Side-chain substitutions in a minibinder against a DUF4440 domain protein

The target is a DUF4440 domain-containing protein from Actinomycetota, and the binder is a helical miniprotein of 91 residues. All structures and binding effects described here are computed predictions, and none comes from an experiment.

Target sequence: MNDTKQSAEDLAILAQLNNDYVHSDQFNDVQRFSEFLAEDFIVQTPGVTRNREEFLEYIAKPRPFKDLAVHDVNIRILSDVALIHARATYTMLDDGVHQEALYTDTYQKREGTWVCVAACAIAPGA

Starting design: MLDFDDDFRERLLSALFAAIDAFRRGDGDPSNEDLDAYVRAYVGNPEYRSIFQTLLILARYGASEEDIRKAFDESWDRLERWARRRERRRR

Folding the sequences together gives this model.
């Protein structure tokens, strides 16, 4: 087994998935989300929990922010499960206030493919 | 207000493992929605709920107790640093 090669490939895939998550969130890319969100996906933000269908409906709506970016990305692989920790920054469209959120996304490798099974965020607007 | 002393950390960690044990004793294989409902019922502070939910999902997908403990420590430290930085800015 070539664990070093496999780990490097998984990290690259997970880093790309994090980029795709961020891009899709900013630009309403419902189709990209539908490709990597698990059927049992759940997301928690302050005061709101959404399943996959509810989240995709939410993402289809105009984003209330711009300039979504991520920082301090840390990816931890635990066999066939992975955590992506990061800090997001963005600007609210209604008042121009710069904000930040701390998030953790959970991925699982299912039949050789990484899918997002959960996301949790703590946002300052709470 | 968030509490970051060692006594509270230990109580929170104990509550996490009690939740994992209770989930494993329950009927069937709970969904991620079932885990979220459990966390909302038993963890009052929303910031700590995100830690619990993340780690219960890891346990559902087979993470070892050692890996769950390490993930808890990491999540606790991240939350503490973030909360203290925000508190300083609000003064």
């Amino acid at each position: 087994m070539n664990d070093t090669k496999q780990s490097a490939e998984d990290l690259a895939i997970l880093a790309q998935l994090n980029n795709d998550y961020v891009h899709s969130d900013q630009f309403n890319d419902v189709q990209r989300f539908s490709e990597f969100l698990a059927e049992d996906f759940i997301v928690q933000t302050p005061g709101v929990t959404r399943n996959r269908e509810e989240f995709l409906e939410y993402i289809a709506k105009p984003r209330p922010f711009k300039d979504l970016a991520v920082h301090d990305v840390n990816i931890r692989i635990l066999s066939d499960v992975a955590l992506i920790h990061a800090r997001a920054t963005y600007t609210m469209l209604d008042d121009g206030v710069h904000q930040e959120a701390l998030y953790t996304d959970t991925y699982q490798k299912r039949e050789g493919t990484w899918v997002c099974v959960a996301a949790c965020a703590i946002a300052p607007g709470a | 207000m968030l509490d970051f002393d060692d006594d509270f950390r230990e109580r929170l960690l104990s509550a996490l493992f009690a939740a994992i044990d209770a989930f494993r004793r329950g009927d069937g294989d709970p969904s991620n929605e079932d885990l979220d409902a459990y966390v909302r019922a038993y963890v009052g502070n929303p910031e700590y709920r995100s830690i619990f939910q993340t780690l219960l999902i890891l346990a559902r997908y087979g993470a070892s107790e050692e890996d769950i403990r390490k993930a808890f420590d990491e999540s606790w430290d991240r939350l503490e640093r973030w909360a203290r930085r925000r508190e300083r800015r609000r003064r």

The starting design lays its second, third and fourth helices across a face of the target made mostly of strands. Helix 2 lies by target Ile42 and Thr49. Helix 3 crosses Leu78, Val81, Leu83 and Ala118 and reaches the charged residues Asp40 and Arg110. Helix 4 runs past Arg76, His85, Leu102 and Glu100. Every substitution is in the binder, and each variant is compared with the parent, the best design up to that point.

1. E74K reverses a charge on helix 4, where Glu74 forms a salt bridge with target Arg76 and a hydrogen bond with Asn74. Predicted binding is greatly reduced. The variant cannot be placed reliably on the target, probably because an attraction to Arg76 has become a repulsion.

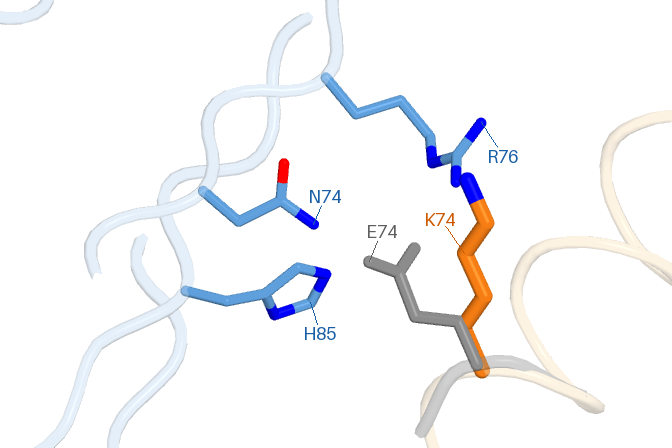
E74K overlaid on the parent's pose near target Asn74, Arg76 and His85, with the old side chain gray, the new one orange and target residues blue. Throughout, dashed lines are the polar contacts of just the one model drawn; the discussion ignores those that don't recur across predictions.

2. Q53E/L58F alters helix 3, where Gln53 rests against target Gln44 and Leu58 sits among Leu78, Val81 and Leu83. This variant scores far below the parent and has no dependable binding mode. A partly buried charge or an oversized ring could be responsible, but the pairing leaves open which.

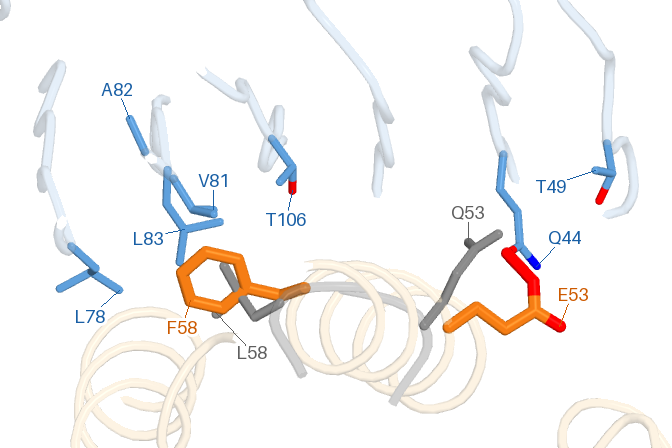
Q53E/L58F with target Gln44, Thr49, Leu78, Val81 and Leu83.

3. S50A removes the hydroxyl from a helix 3 serine that only grazes target Gln44, Cys120 and Ile122. Predicted binding is improved, and this variant becomes the parent. Ala50 still lies lightly against Cys120 and Ile122, so the contacts explain little. Alanine may help by favoring the helix and keeping a polar group away from a nonpolar surface.

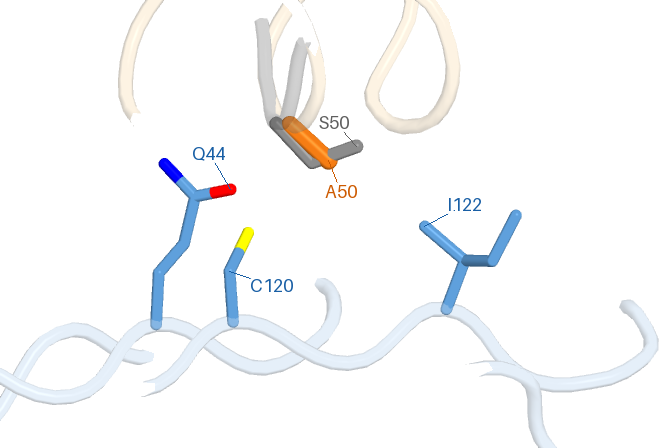
S50A with target Gln44, Cys120 and Ile122.

4. T54M lengthens a helix 3 residue that, in this parent, makes only faint contact with target Leu83, Thr104, Thr106 and Cys120. The result is a large reduction in predicted binding. Met54 does press against Leu83 and Thr104, and binder Ala50 settles closer to Ile122, so added contact is no guarantee of a gain. The longer chain may crowd the middle of the interface.

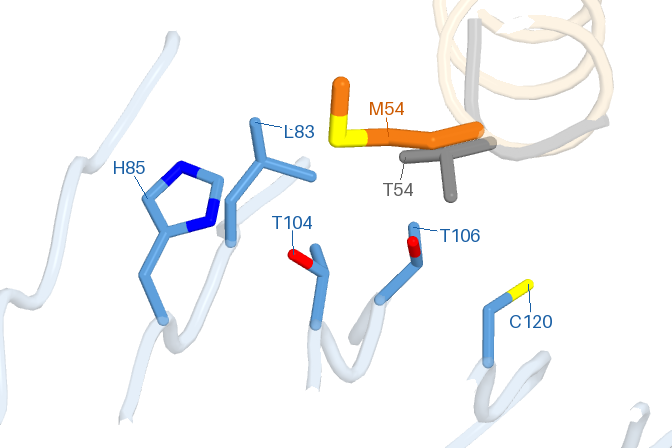
T54M with target Leu83, His85, Thr104, Thr106 and Cys120.

5. Y61H replaces a helix 3 tyrosine that hydrogen-bonds to target Asp40 and Arg110 and lies against Gln108 and Val117. The variant scores far below the parent, and its position on the target is uncertain. Histidine is shorter and more polar, so it probably neither reaches the same partners nor covers Val117 well.

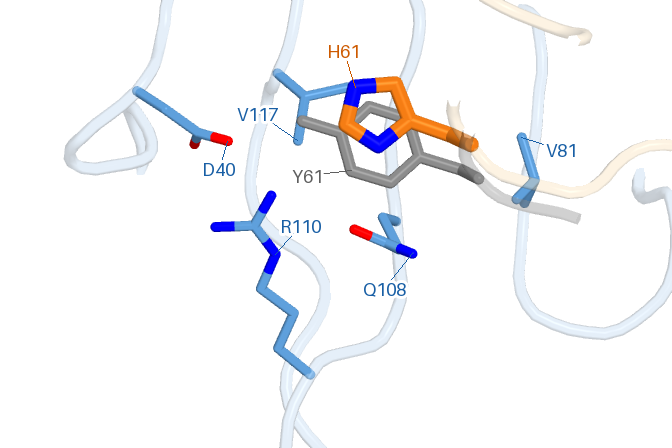
Y61H with target Asp40, Val81, Gln108, Arg110 and Val117.

6. E33L/D36T removes two acids from helix 2. Both touch target Ile42, while Glu33 hydrogen-bonds to Asn51 and Asp36 to Thr49. Predicted binding is sharply reduced, and no trustworthy pose emerges. Lost hydrogen bonds are a plausible cause, as is threonine's weak preference for helices, though neither substitution can be blamed individually.

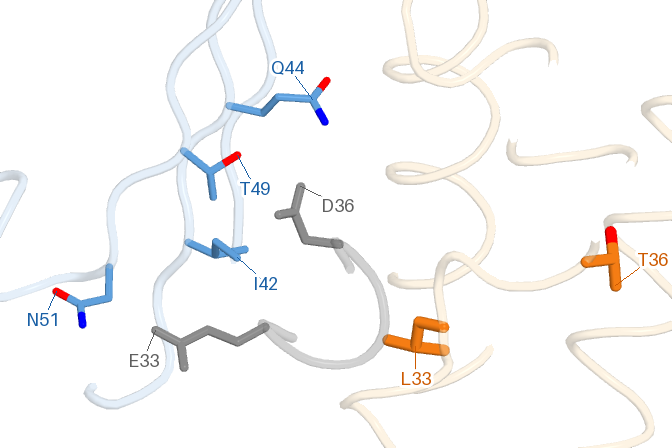
E33L/D36T overlaid on the parent's pose, with target Ile42, Gln44, Thr49 and Asn51.

7. R60A truncates the helix 3 arginine that forms a salt bridge with target Asp40. Here predicted binding is reduced by a wide margin, and the binder finds no well-defined placement. Alanine offers neither charge nor reach, which suggests that this parent depends on the arginine to hold that edge of the interface.

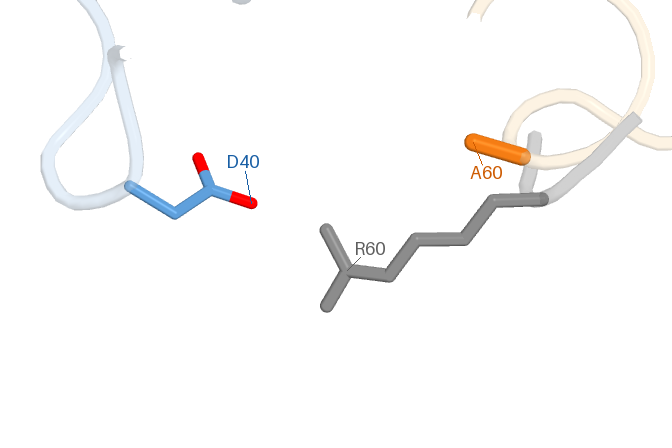
R60A overlaid on the parent's pose, with target Asp40.

8. R78L puts leucine in place of a helix 4 arginine that lies along target His85 and Leu102 and hydrogen-bonds to Thr104 and the backbone of Ala86 and Tyr103. It scores far below the parent, with no reliable model of the complex. Leucine can supply nonpolar contact, but its side chain has no hydrogen-bond donors, the likely requirement here.

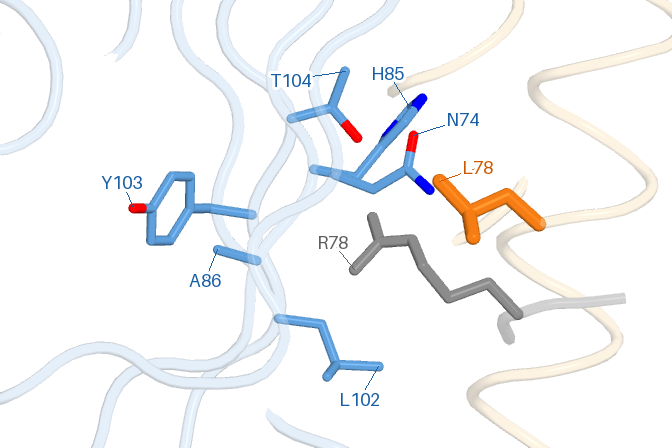
R78L with target His85, Ala86, Leu102, Tyr103 and Thr104.

9. Q53L changes the helix 3 glutamine that touches and hydrogen-bonds to target Gln44. Predicted binding is greatly improved, and the substitution is carried forward. Leu53 stays against Gln44 and also reaches Cys120. Nearby, binder Arg40 gains hydrogen bonds to the backbone of target Thr45 and Val48, and binder Pro46 meets the target's own Pro46. Burying a nonpolar side chain seems to be worth more here than the exchanged hydrogen bond, and may seat the neighboring residues more closely.

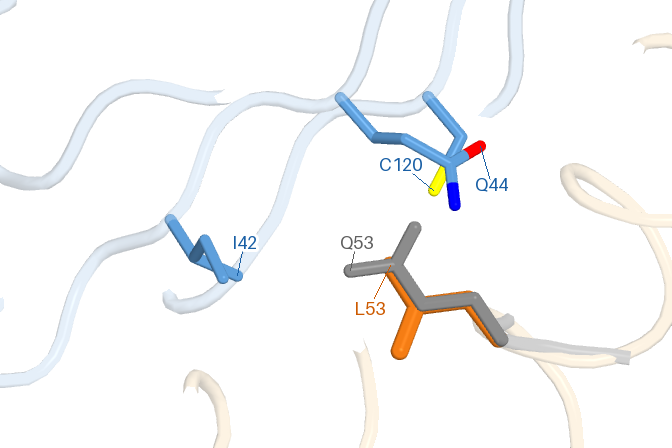
Q53L with target Ile42, Gln44 and Cys120.

10. R78Y tries an aromatic ring in place of the arginine, which in this parent hydrogen-bonds to target His85, Thr104 and the backbone of Ala86 and Tyr103. Predicted binding is much reduced. Tyr78 lies against Asn74, His85, Ala86 and Leu102, but its hydrogen bonds go to the backbone of Asp72 and Arg87. Binder Glu74 loses its packing with His85, and Trp82 and Arg86 lose theirs with Pro124. As with leucine, the likely problem is a failure to reproduce arginine's hydrogen-bond network.

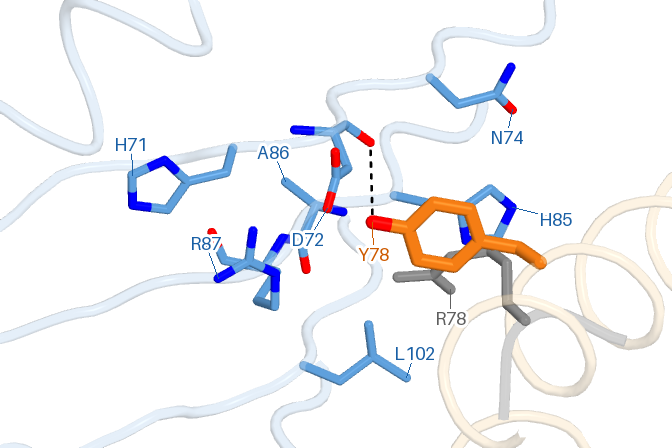
R78Y with target Asp72, Asn74, His85, Ala86, Arg87 and Leu102.

11. E74K returns on the current parent, where Glu74 pairs with target Arg76 and hydrogen-bonds to His85. The variant scores far below the parent and again lacks a credible pose. The gains on helix 3 apparently cannot offset a positive charge facing Arg76.

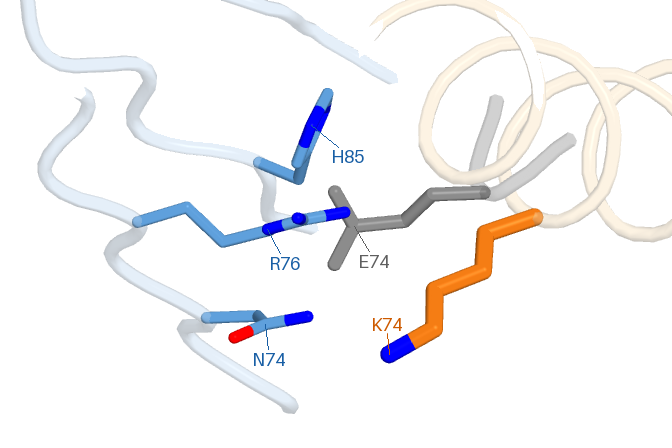
E74K with target Asn74, Arg76 and His85.

12. N32F/E33R changes neighbors on helix 2 that both touch target Ile42. Asn32 also hydrogen-bonds to the backbone of Asp40, and Glu33 to Asn51. A large reduction in predicted binding follows. Phe32 lies against Ile42 and Thr49, Arg33 finds no lasting partner, and binder Arg40 loses its hydrogen bonds to Thr45, Val48 and Thr49. Together the substitutions may shift helix 2 in this parent.

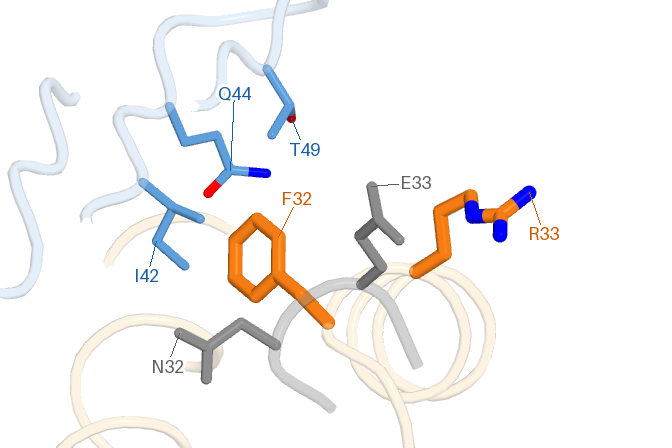
N32F/E33R with the parent overlaid on the variant's pose, beside target Ile42, Gln44 and Thr49.

13. Y61L/R86Q replaces the tyrosine that hydrogen-bonds to target Asp40 and Arg110, along with a helix 4 arginine resting on Pro124. Predicted binding is improved, making this the new parent. Leu61 gives up the hydrogen bonds, keeps contact with Gln108 and Val117, and adds Val81, while Gln86 only skims Glu100 and Pro124. Some contacts made by binder Arg40, Thr54 and Glu74 fade, and Arg60 comes near the like-charged target Arg110. A good nonpolar fit at position 61 could explain why this variant fares better than the histidine one, but its effect cannot be separated from that of R86Q.

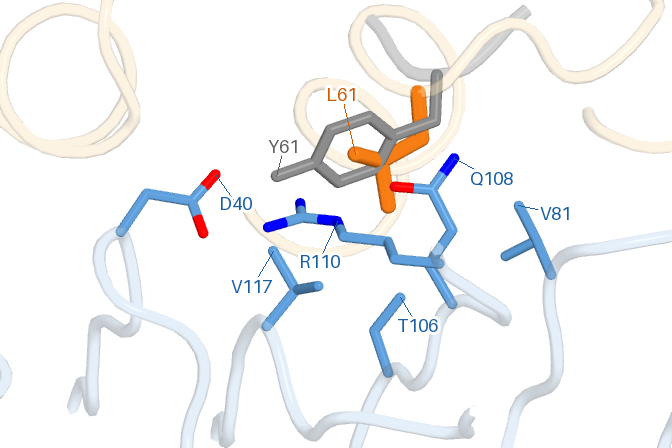
Y61L with target Asp40, Val81, Gln108, Arg110 and Val117.

14. A71S adds a hydroxyl to a helix 4 alanine that just brushes target Leu83. Predicted binding is essentially unchanged, so the parent stays. Ser71 forms a hydrogen bond to Arg76, whose benefit may be cancelled by the cost of stripping water from the two groups.

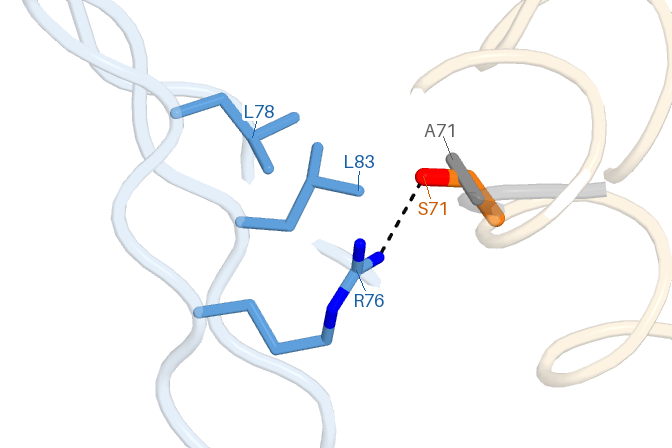
A71S with target Arg76, Leu78 and Leu83.

15. N32F, now alone, replaces the asparagine that touches target Ile42 and hydrogen-bonds to the backbone of Asp40. It scores about level with the parent and is not kept. Phe32 spreads over Asp40, Ile42 and Val117, while binder Ile57 loses contact with Ala118. Binder Arg60 loses its salt bridge to Asp40 but also moves clear of Arg110. Gains and losses seem to balance, so that salt bridge is not essential in every setting.

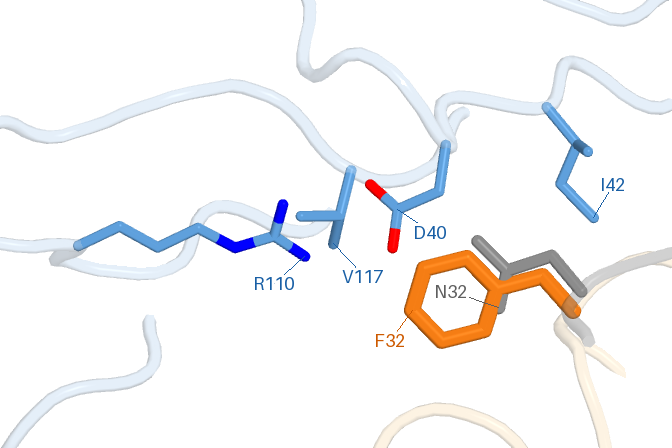
N32F with target Asp40, Ile42, Arg110 and Val117.

16. W82F shrinks the helix 4 ring that covers target Glu100, Ala101, Leu102 and the stretch from Ile122 to Pro124. No real change in predicted binding results, and tryptophan stays. Phe82 drops Ile122 and Ala123, keeps the rest and adds Arg87. Either aromatic ring appears to cover enough of this surface.

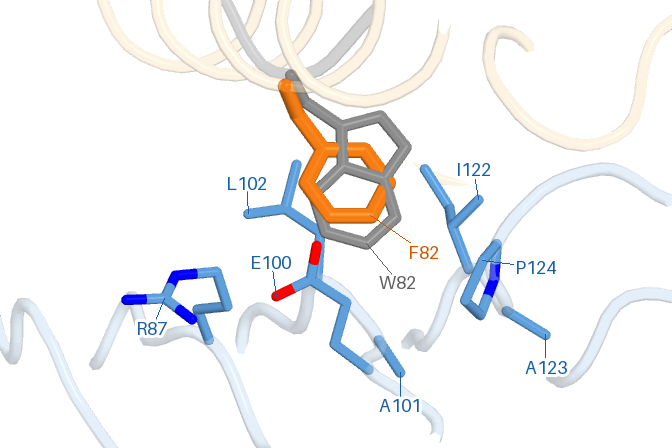
W82F with target Arg87, Glu100, Ala101, Leu102, Ile122, Ala123 and Pro124.

17. N32F/E33R is repeated on the current parent, where Asn32 keeps its contacts with target Asp40 and Ile42 but Glu33 has only slight contact with Ile42 and Asn51. This time predicted binding is about unchanged, and the parent is retained. Phe32 covers Asp40, Ile42 and Val117, and Arg33 forms a salt bridge with Glu54 and a hydrogen bond to the Thr49 backbone. Binder Asp36 loses contact with Ile42, and Arg60 parts from Asp40 and Arg110. The contrast with variant 12 suggests that the effect of this pair depends on how the rest of the binder sits.

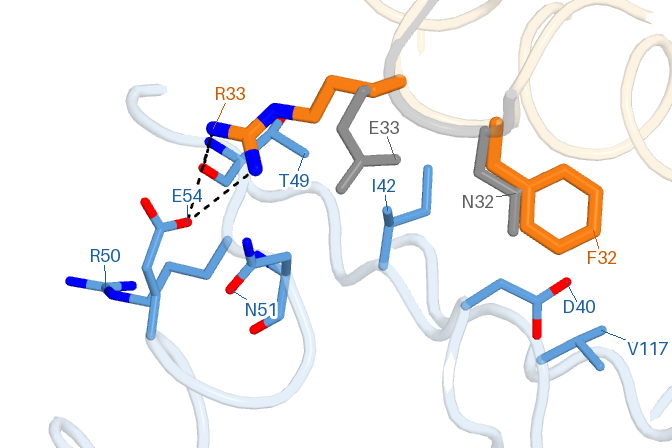
N32F/E33R with target Asp40, Ile42, Thr49, Asn51, Glu54 and Val117.

18. R40H/L61N replaces a helix 2 arginine that hydrogen-bonds to target Thr49 and the leucine lying against Val81, Gln108 and Val117. Predicted binding is reduced, and neither substitution is kept. His40 touches Gln44 instead, and Asn61 retains only Val81. Binder Asn32, Thr54 and Arg85 gain contacts, but Pro46 and Ile57 lose packing and Arg60 loses its salt bridge. A small polar residue at position 61 may leave Val117 poorly covered, as histidine probably does, although R40H could also contribute.

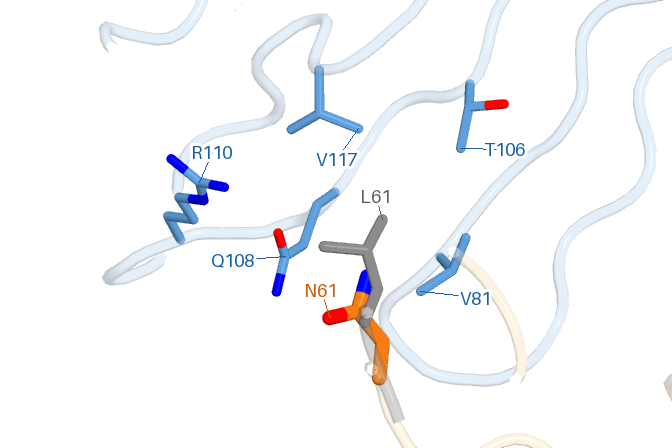
L61N with target Val81, Thr106, Gln108, Arg110 and Val117.

The best design overall is variant 13, which carries S50A/Q53L/Y61L/R86Q. Its predicted binding is greatly improved over that of the starting design, and its interface is modelled with confidence.

Final design: MLDFDDDFRERLLSALFAAIDAFRRGDGDPSNEDLDAYVRAYVGNPEYRAIFLTLLILARLGASEEDIRKAFDESWDRLERWARRQERRRR

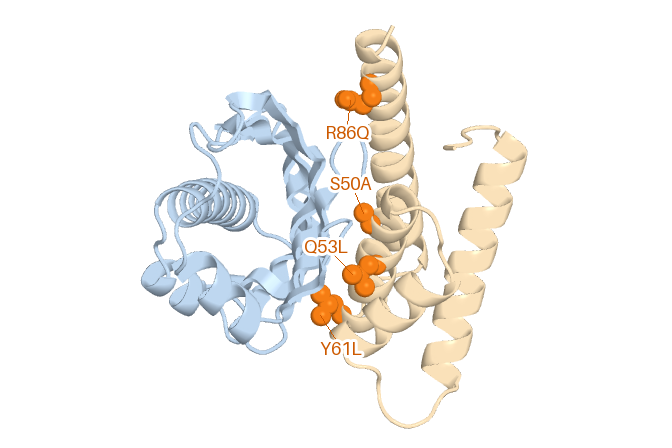
The final complex, with the target pale blue, the binder pale orange and the side chains that differ from the start shown as orange spheres.

For this target, the predictions favor a mostly nonpolar helix 3 with side chains of modest size. Alanine suits binder position 50 beside target Ile122, and leucine at 53, against Gln44 and Cys120, gives the largest predicted gain. Threonine is preferred to methionine at 54. Ile57 and Leu58 complete this face over Ala118, Leu78, Val81 and Leu83. At 61, leucine covers Val81 and Val117, though its gain is seen only together with R86Q, and variants with histidine or asparagine there score lower.

On helix 4, the predictions favor specific polar partners: glutamate at binder position 74 facing target Arg76, and arginine at 78 bonding to His85, Thr104 and the nearby backbone. Position 82 accepts tryptophan or phenylalanine over Leu102 and Pro124. Binder Arg60 is worth keeping near target Asp40, even though its salt bridge is sometimes dispensable. On helix 2, Asp36 and Arg40 hydrogen-bond to target Thr49, and both are changed only in paired variants that score lower. Positions 32, 33 and 71 tolerate the substitutions tried on the final parent, without gain.

The clearest things to avoid, according to the predictions, are a positive charge facing target Arg76, the loss of binder Arg78 or Arg60, and extra bulk at position 54. A new contact is best judged together with whatever it displaces elsewhere in the interface.